# Designing a nanobody against a cyanobacterial toxin

The target is a toxin from Cyanophyceae, possibly a single domain of it: MQGYWLSEQAELDYREILAFTLEQWGVDQFNQYADLLENTFDRLVEMPALGSRRDDIKPGFYRYRVGQHYIFYRIAEETVQIARILHIRRNATATFFEGLRF

The starting nanobody, numbered sequentially along its chain, is: QVQLVESGGRLVQTGGSLRLSCAASGDTALIRAMGWFRQAPGKEREFVAAIRLRSGNTYYADSVAGRFTISRDNAKNTVALQMNSLKPEDTAIYYCAASYFVSGYRRPDYWGQGTQVTVSS

Predicted starting complex, target first:
Amino acid sequence: MQGYWLSEQAELDYREILAFTLEQWGVDQFNQYADLLENTFDRLVEMPALGSRRDDIKPGFYRYRVGQHYIFYRIAEETVQIARILHIRRNATATFFEGLRF
Amino acid sequence: QVQLVESGGRLVQTGGSLRLSCAASGDTALIRAMGWFRQAPGKEREFVAAIRLRSGNTYYADSVAGRFTISRDNAKNTVALQMNSLKPEDTAIYYCAASYFVSGYRRPDYWGQGTQVTVSS
Repeated sequence: MQGYWLSEQAELDYREILAFTLEQWGVDQFNQYADLLENTFDRLVEMPALGSRRDDIKPGFYRYRVGQHYIFYRIAEETVQIARILHIRRNATATFFEGLRF
Repeated sequence: QVQLVESGGRLVQTGGSLRLSCAASGDTALIRAMGWFRQAPGKEREFVAAIRLRSGNTYYADSVAGRFTISRDNAKNTVALQMNSLKPEDTAIYYCAASYFVSGYRRPDYWGQGTQVTVSS
């Protein structure tokens, strides 16, 4: 696996999560949660099959839990393509994955 | 706001070495990655090297792997790029870059103004 790539939507998801964490809990928690997310992206590159298949949402997609969020991703072009990062309480439907840009 | 200032670009001969430096100032406590890009005349800006500031993990473009080394001085909020075995193809403006967010090493949030490196035959 040659690495990972966030979609435009996933980048916005990530920025929103970390901005909220910073505002609510400060710099130390921002850095700890950012470390957790980054380490998880690296683990998915090393072992892409760690996630659960979610073809019911969109064919070829996987889901992996990290902290209070799910990472939704696919494997394409020898990369882990991170499609969305959504809170675990969010009801993710197929429309959340339409128009993705990598 | 983050400001990035590069230094160290100059003319060197093929096979020579050069060390670039980048100082970050402003709201630097949230910077998670720093790195270098370069742009040769008539070409797109391309990734050179990056370092994740908390883990120390480093990443290099294939064209520079084994010749260039990125490092960070945490006490001074600086990163350096040691460039060895320089080739004429390394001639470019070198830009320092920084990211608050994990967009990886491809979508920096901040750019410096650049420093010129010229490698003569």

Every structure and outcome here is a computed prediction, untested by experiment.

## 1. L30R

We begin in the binder's CDR1 with L30R, and the prediction barely moves. Leucine rests against the target's hydrophobic L22, V27 and F30. Arginine keeps L22 and F30 but loses V27, while the backbone of binder A29 gains a hydrogen bond to target N31. The starting sequence remains our working design.

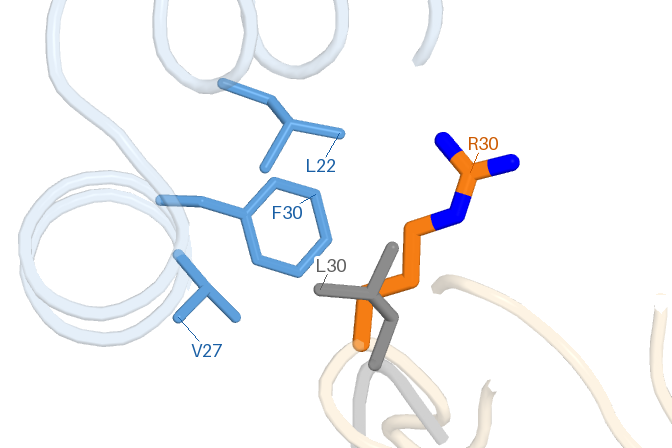
L30R beside target L22, V27 and F30, with the old side chain gray, the new one orange and target residues blue. Each close-up shows one of several predicted models, with close polar atoms joined by dashes; the discussion ignores those that don't recur across predictions.

## 2. R52S/R54S

This CDR2 mutant, R52S/R54S, finishes level in the prediction and is not kept. The serines give up salt bridges to target D42 and D35 and a hydrogen bond to target Y4. The backbone of binder V102 gains a hydrogen bond to target E38, which may partly compensate.

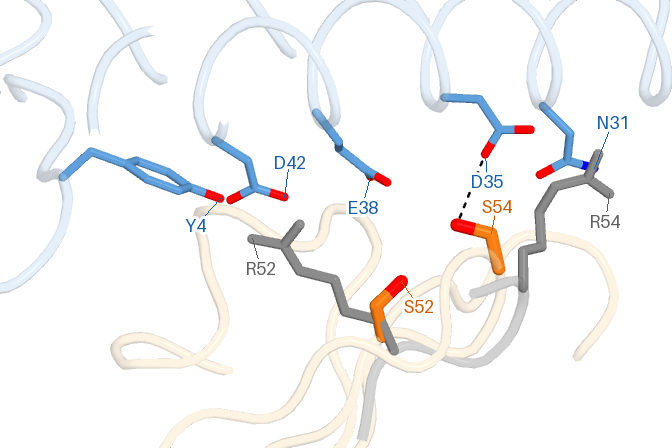
R52S/R54S with target Y4, N31, D35, E38 and D42.

## 3. D109E

In CDR3, D109E leaves predicted binding unchanged. Either acid forms a salt bridge with the target's R15, so the extra length appears to add nothing. We keep aspartate.

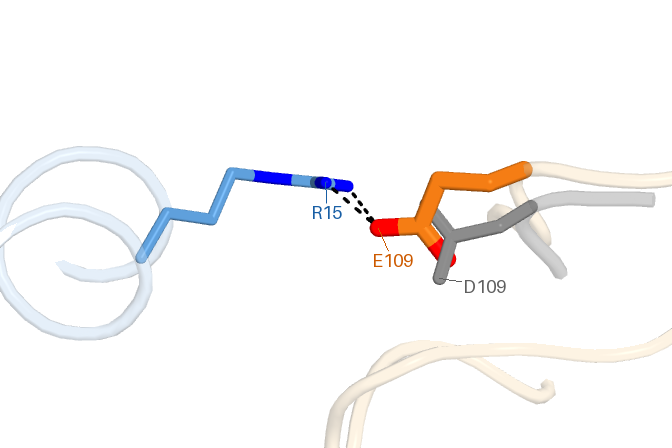
D109E with target R15.

## 4. L30T/S103Y

With L30T/S103Y, the modelled interface improves, and this becomes the working design. Threonine holds on to target L22, V27 and F30, and the backbone of binder A29 bonds to target N31. In CDR3, serine 103 lies against target E11, whereas tyrosine finds no stable partner. These contacts don't clearly explain the gain, and we cannot credit either substitution alone.

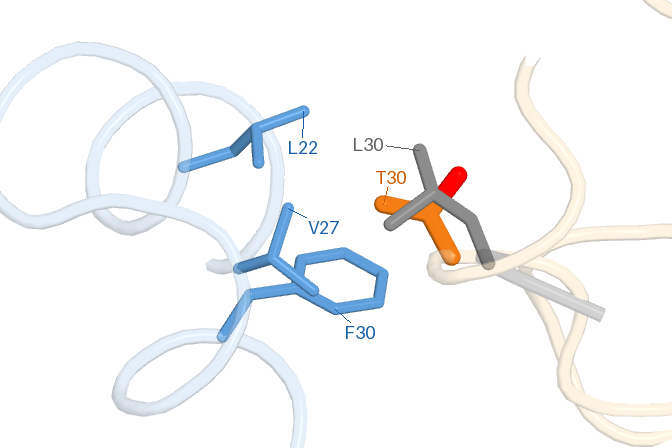
L30T with target L22, V27 and F30.

## 5. R54G/D109F

R54G/D109F is expected to be a much weaker binder, and we drop it. Glycine gives up the salt bridge to target D35, and phenylalanine merely grazes target R15, the aspartate's charged partner. Binder R52 also loses its hydrogen bond to target Y4, though binder Y100 settles against target F30. Removing charge pairs from both loops plausibly explains the decline.

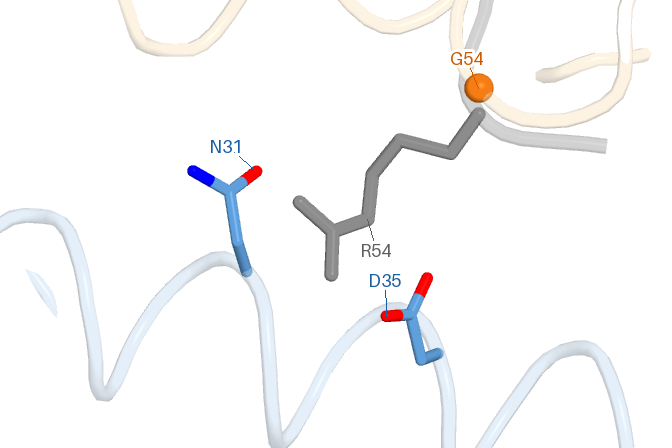
R54G with target N31 and D35.

## 6. Y100F

Next is Y100F in CDR3, which the model rates about the same. Tyrosine only brushes target F30, while phenylalanine nestles against both L18 and F30. That closer hydrophobic fit brings no clear benefit, so tyrosine stays.

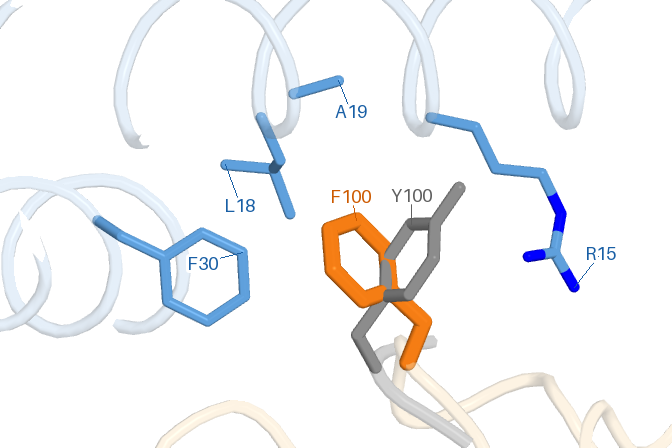
Y100F with target R15, L18, A19 and F30.

## 7. R32S/R52Y

R32S/R52Y is far less likely to bind, by the model, and is discarded. In the working design, CDR1's R32 lies along target F30 and A34, hydrogen-bonds to N31 and forms salt bridges with D35 and E38. Binder R52 reaches target Y4 and D42. The mutant cannot be placed reliably at all. Losing positive charge opposite an acidic helix is a likely cause, though we can't divide the blame.

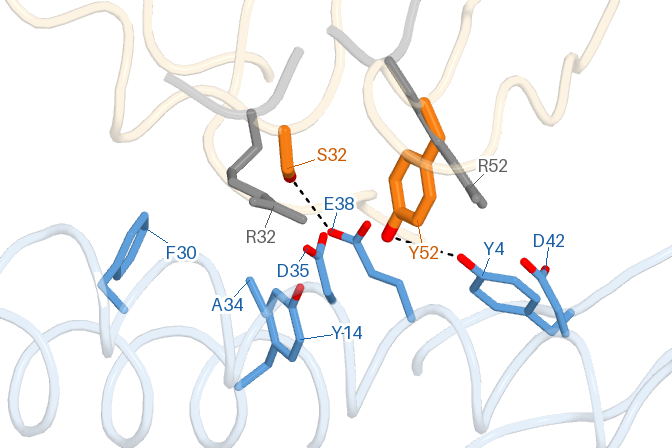
R32S/R52Y with target Y4, Y14, F30, A34, D35, E38 and D42.

## 8. A29H

A29H in CDR1 makes no real difference to predicted binding. The hydrogen bond to target N31 comes from the backbone, so histidine preserves it while adding no steady contact. Alanine remains.

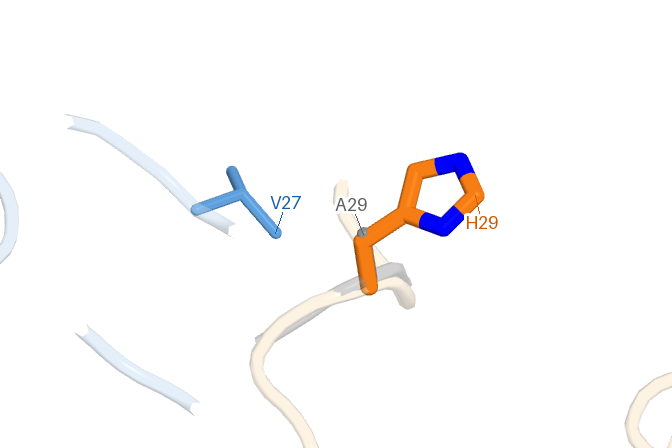
A29H with target V27.

## 9. Y100E

The prediction is also flat for Y100E, which we set aside. Like tyrosine, glutamate just skims target F30. In this pose, the position seems to ask little of its side chain.

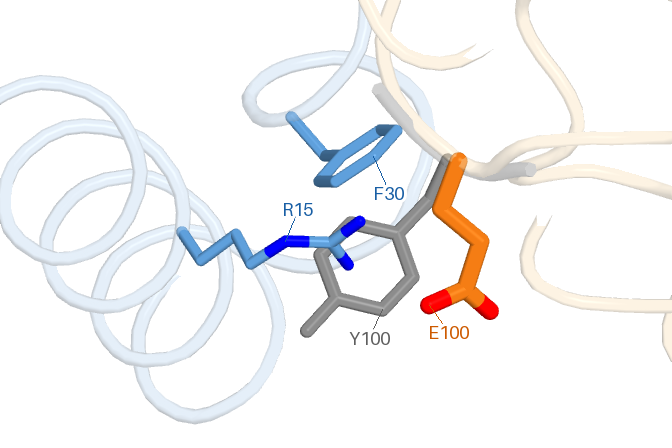
Y100E with target R15 and F30.

## 10. T30I/Y100W

T30I/Y100W ties with the working design in the prediction and is not adopted. Isoleucine retains target L22 and F30 but lets go of V27. Tryptophan spreads across target R15, L18 and F30, well beyond tyrosine's light touch. More hydrophobic bulk here evidently earns no net reward.

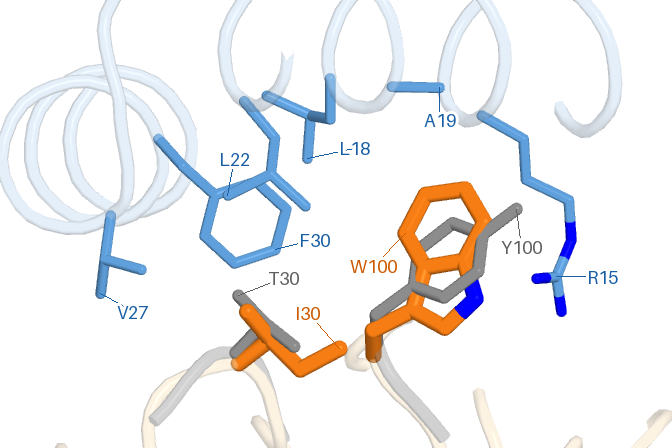
T30I/Y100W with target R15, L18, A19, L22, V27 and F30.

## 11. A29L/D109S

Predicted binding is weaker for A29L/D109S, so we leave both behind. Leucine keeps the backbone bond to target N31 and reaches V27, but binder T30 loses V27 in turn. Serine reduces the salt bridge with target R15 to a hydrogen bond. The missing charge is a reasonable suspect, although the pair doesn't isolate it.

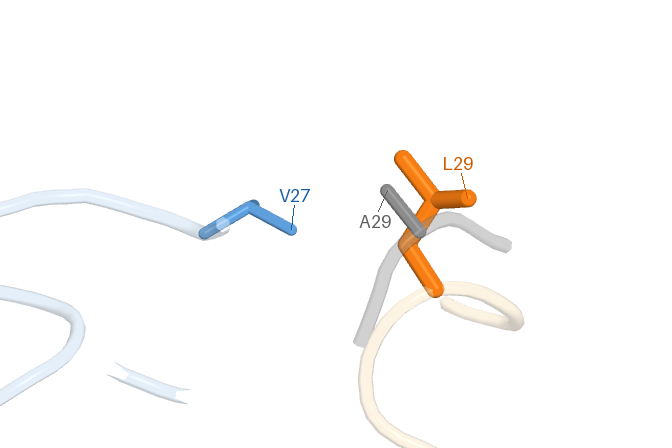
A29L with target V27.

## 12. R52V/R54L

With R52V/R54L, the modelled interface deteriorates sharply, and the mutant is rejected. The arginines' links to target Y4, D35 and D42 give way to no dependable binding arrangement. Remember that serines were tolerated at both positions in the starting design, so lost charge may be only part of the story. Greasy side chains probably suit this acidic surface worse than small polar ones.

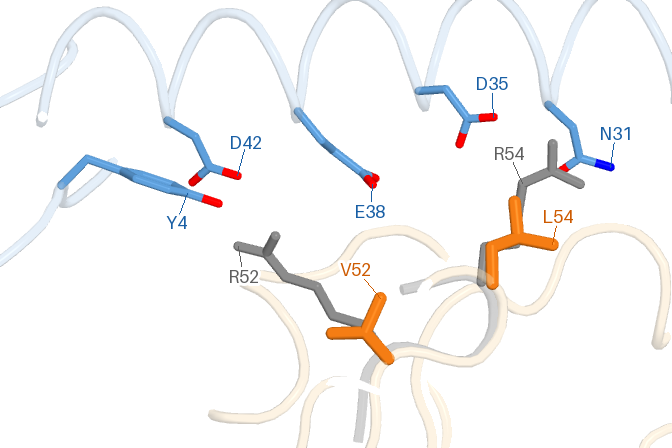
R52V/R54L with target Y4, N31, D35, E38 and D42.

## 13. S99G

S99G, in CDR3, comes out ahead in the prediction and joins the working design. Serine only grazes target R15 and glycine makes no lasting contact, yet the whole pose shifts. In CDR2, N57 and Y59 now hydrogen-bond to target D42, with Y59 also leaning against it. CDR1 gives some ground: A29 loses target N31, and T30 loses target L22 and V27. Glycine's small size or flexibility may let the binder reseat itself.

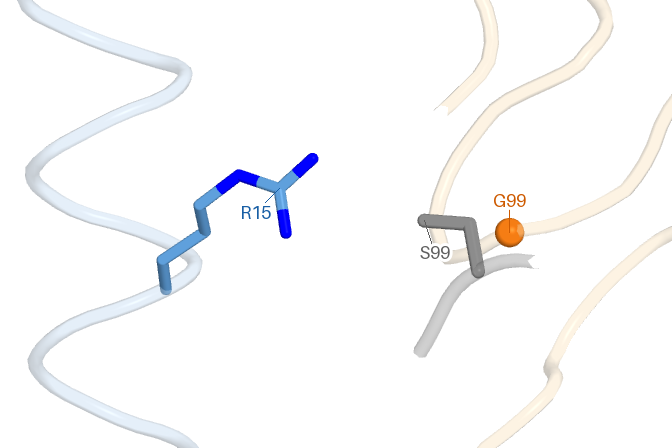
S99G with target R15.

## 14. Y59F

Y59F, in CDR2, falls behind in the prediction, so tyrosine stays. Without the hydroxyl, the hydrogen bond to target D42 disappears, and the ring only brushes target Y4.

The effects spread. Binder Y100 loses target Y14, Y103 loses target Y4, and G104 loses its backbone pairing with target L6. New contacts, from binder A29, T30 and Y100 to target N31, L22 and L18 respectively, apparently don't compensate. That hydroxyl seems to help hold the shifted pose.

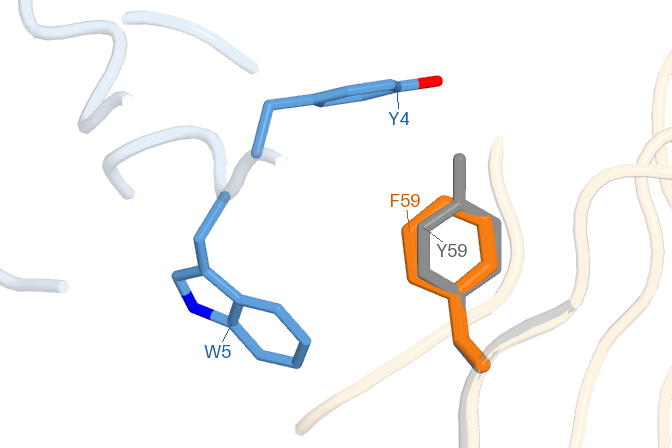
Y59F with target Y4 and W5, the old binder laid onto the new pose.

## 15. Y100P

Y100P leaves the modelled interface about as good as before and is not carried forward. Tyrosine now lies against target Y14, R15 and F30, and proline keeps only R15. Even in this pose, the ring appears dispensable.

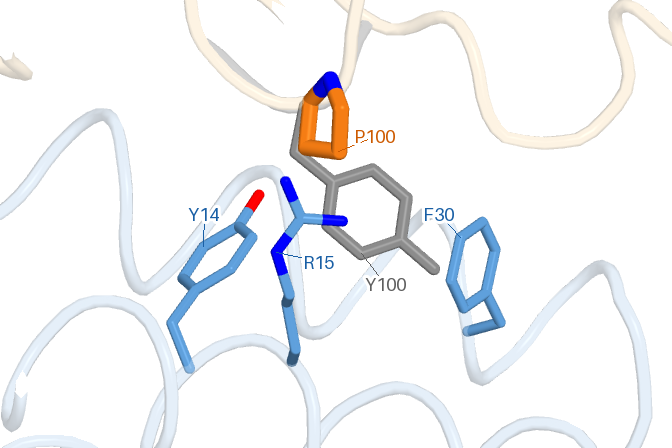
Y100P with target Y14, R15 and F30.

## 16. R54S

On its own, R54S is expected to be a weaker binder, and we retain arginine. It lies along target N31 and D35 and makes a salt bridge with D35, where serine offers just a hydrogen bond. Binder Y59 also loses target D42, and Y103 loses target Y4. Since serine was tolerated alongside R52S in the starting design, the arginine's value probably depends on the pose or its neighbors.

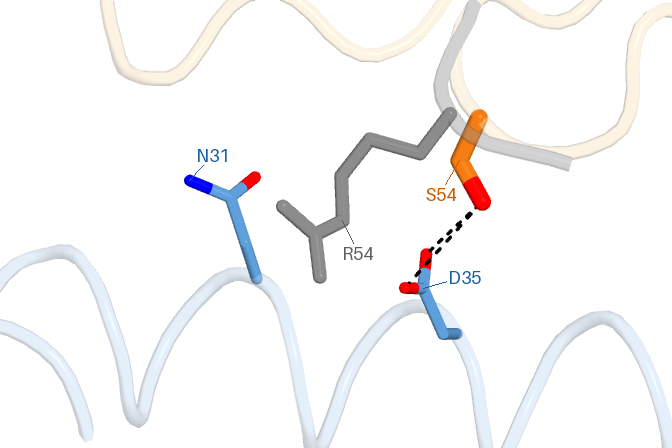
R54S with target N31 and D35.

## 17. A29T

Predicted binding is stronger with A29T, which enters the working design. Alanine has no steady partner in this pose, whereas threonine reaches target L22, and binder Y100 gains target L18. The small branched side chain may restore some hydrophobic contact given up in the shift. Histidine and leucine were tried only in the earlier pose, so we can't compare them directly.

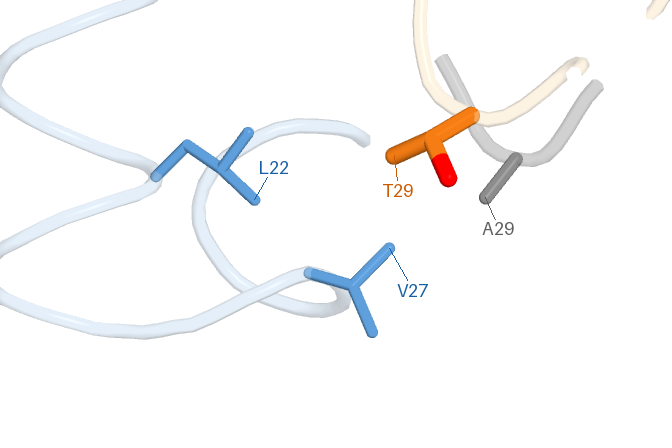
A29T with target L22 and V27.

## 18. R54S

Repeated with T29 in place, R54S comes out behind in the prediction and is not kept. The salt bridge to target D35 again becomes a hydrogen bond, and the contact with N31 goes. Binder Y59 no longer rests against target D42, and Y103 loses its hydrogen bond to the backbone of target Y4. This suggests that R54 steadies contacts well beyond its own.

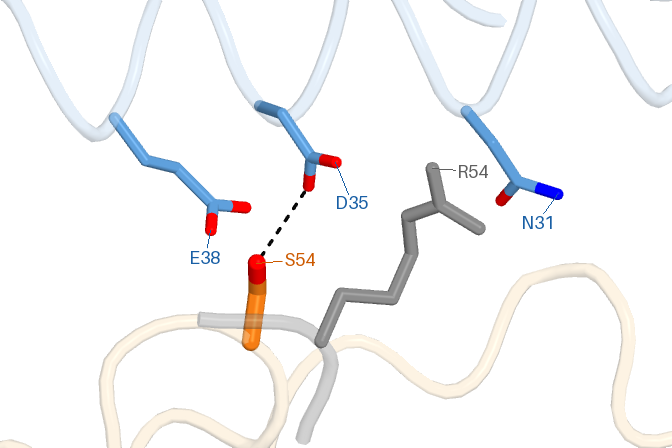
R54S with target N31, D35 and E38.

## What this target wants

The best design carries A29T/L30T/S99G/S103Y. It comes out far ahead of the start in the prediction, with a confidently modelled interface.

Its sequence is: QVQLVESGGRLVQTGGSLRLSCAASGDTTTIRAMGWFRQAPGKEREFVAAIRLRSGNTYYADSVAGRFTISRDNAKNTVALQMNSLKPEDTAIYYCAAGYFVYGYRRPDYWGQGTQVTVSS

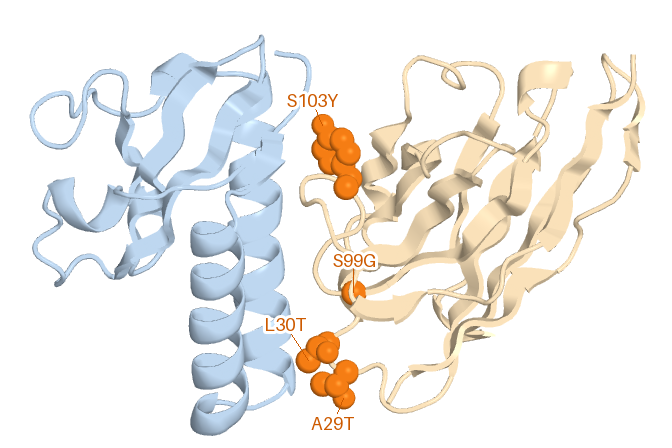
The final complex, with the target pale blue, the binder pale orange and side chains that differ from the start as orange spheres.

The predictions favor positive and polar side chains opposite the target's acidic helix. Binder R32 pairs with target D35 and E38, R52 now with E38, and R54 with D35. Binder N57 and Y59 hydrogen-bond to target D42. Single substitutions support R54 and the Y59 hydroxyl most directly.

In CDR3, the model favors glycine at 99 and an acid at 109 facing target R15. Binder Y103 and G104 hydrogen-bond to the backbone of the target's strand at Y4 and L6. Binder F101 covers target L6, E11, Y14 and F41, Y105 meets L6, E8 and E11, and R106 lies against W5, though none of these is ever varied.

At the target's hydrophobic patch, modest side chains seem enough, with binder T29 against L22 and T30 against F30. Position 100 tolerates very different residues, and extra bulk brings no predicted gain. The predictions argue against hydrophobic replacements for the CDR2 arginines, removing R32 and R52 together, and, in the final pose, giving up R54's charge or Y59's hydroxyl.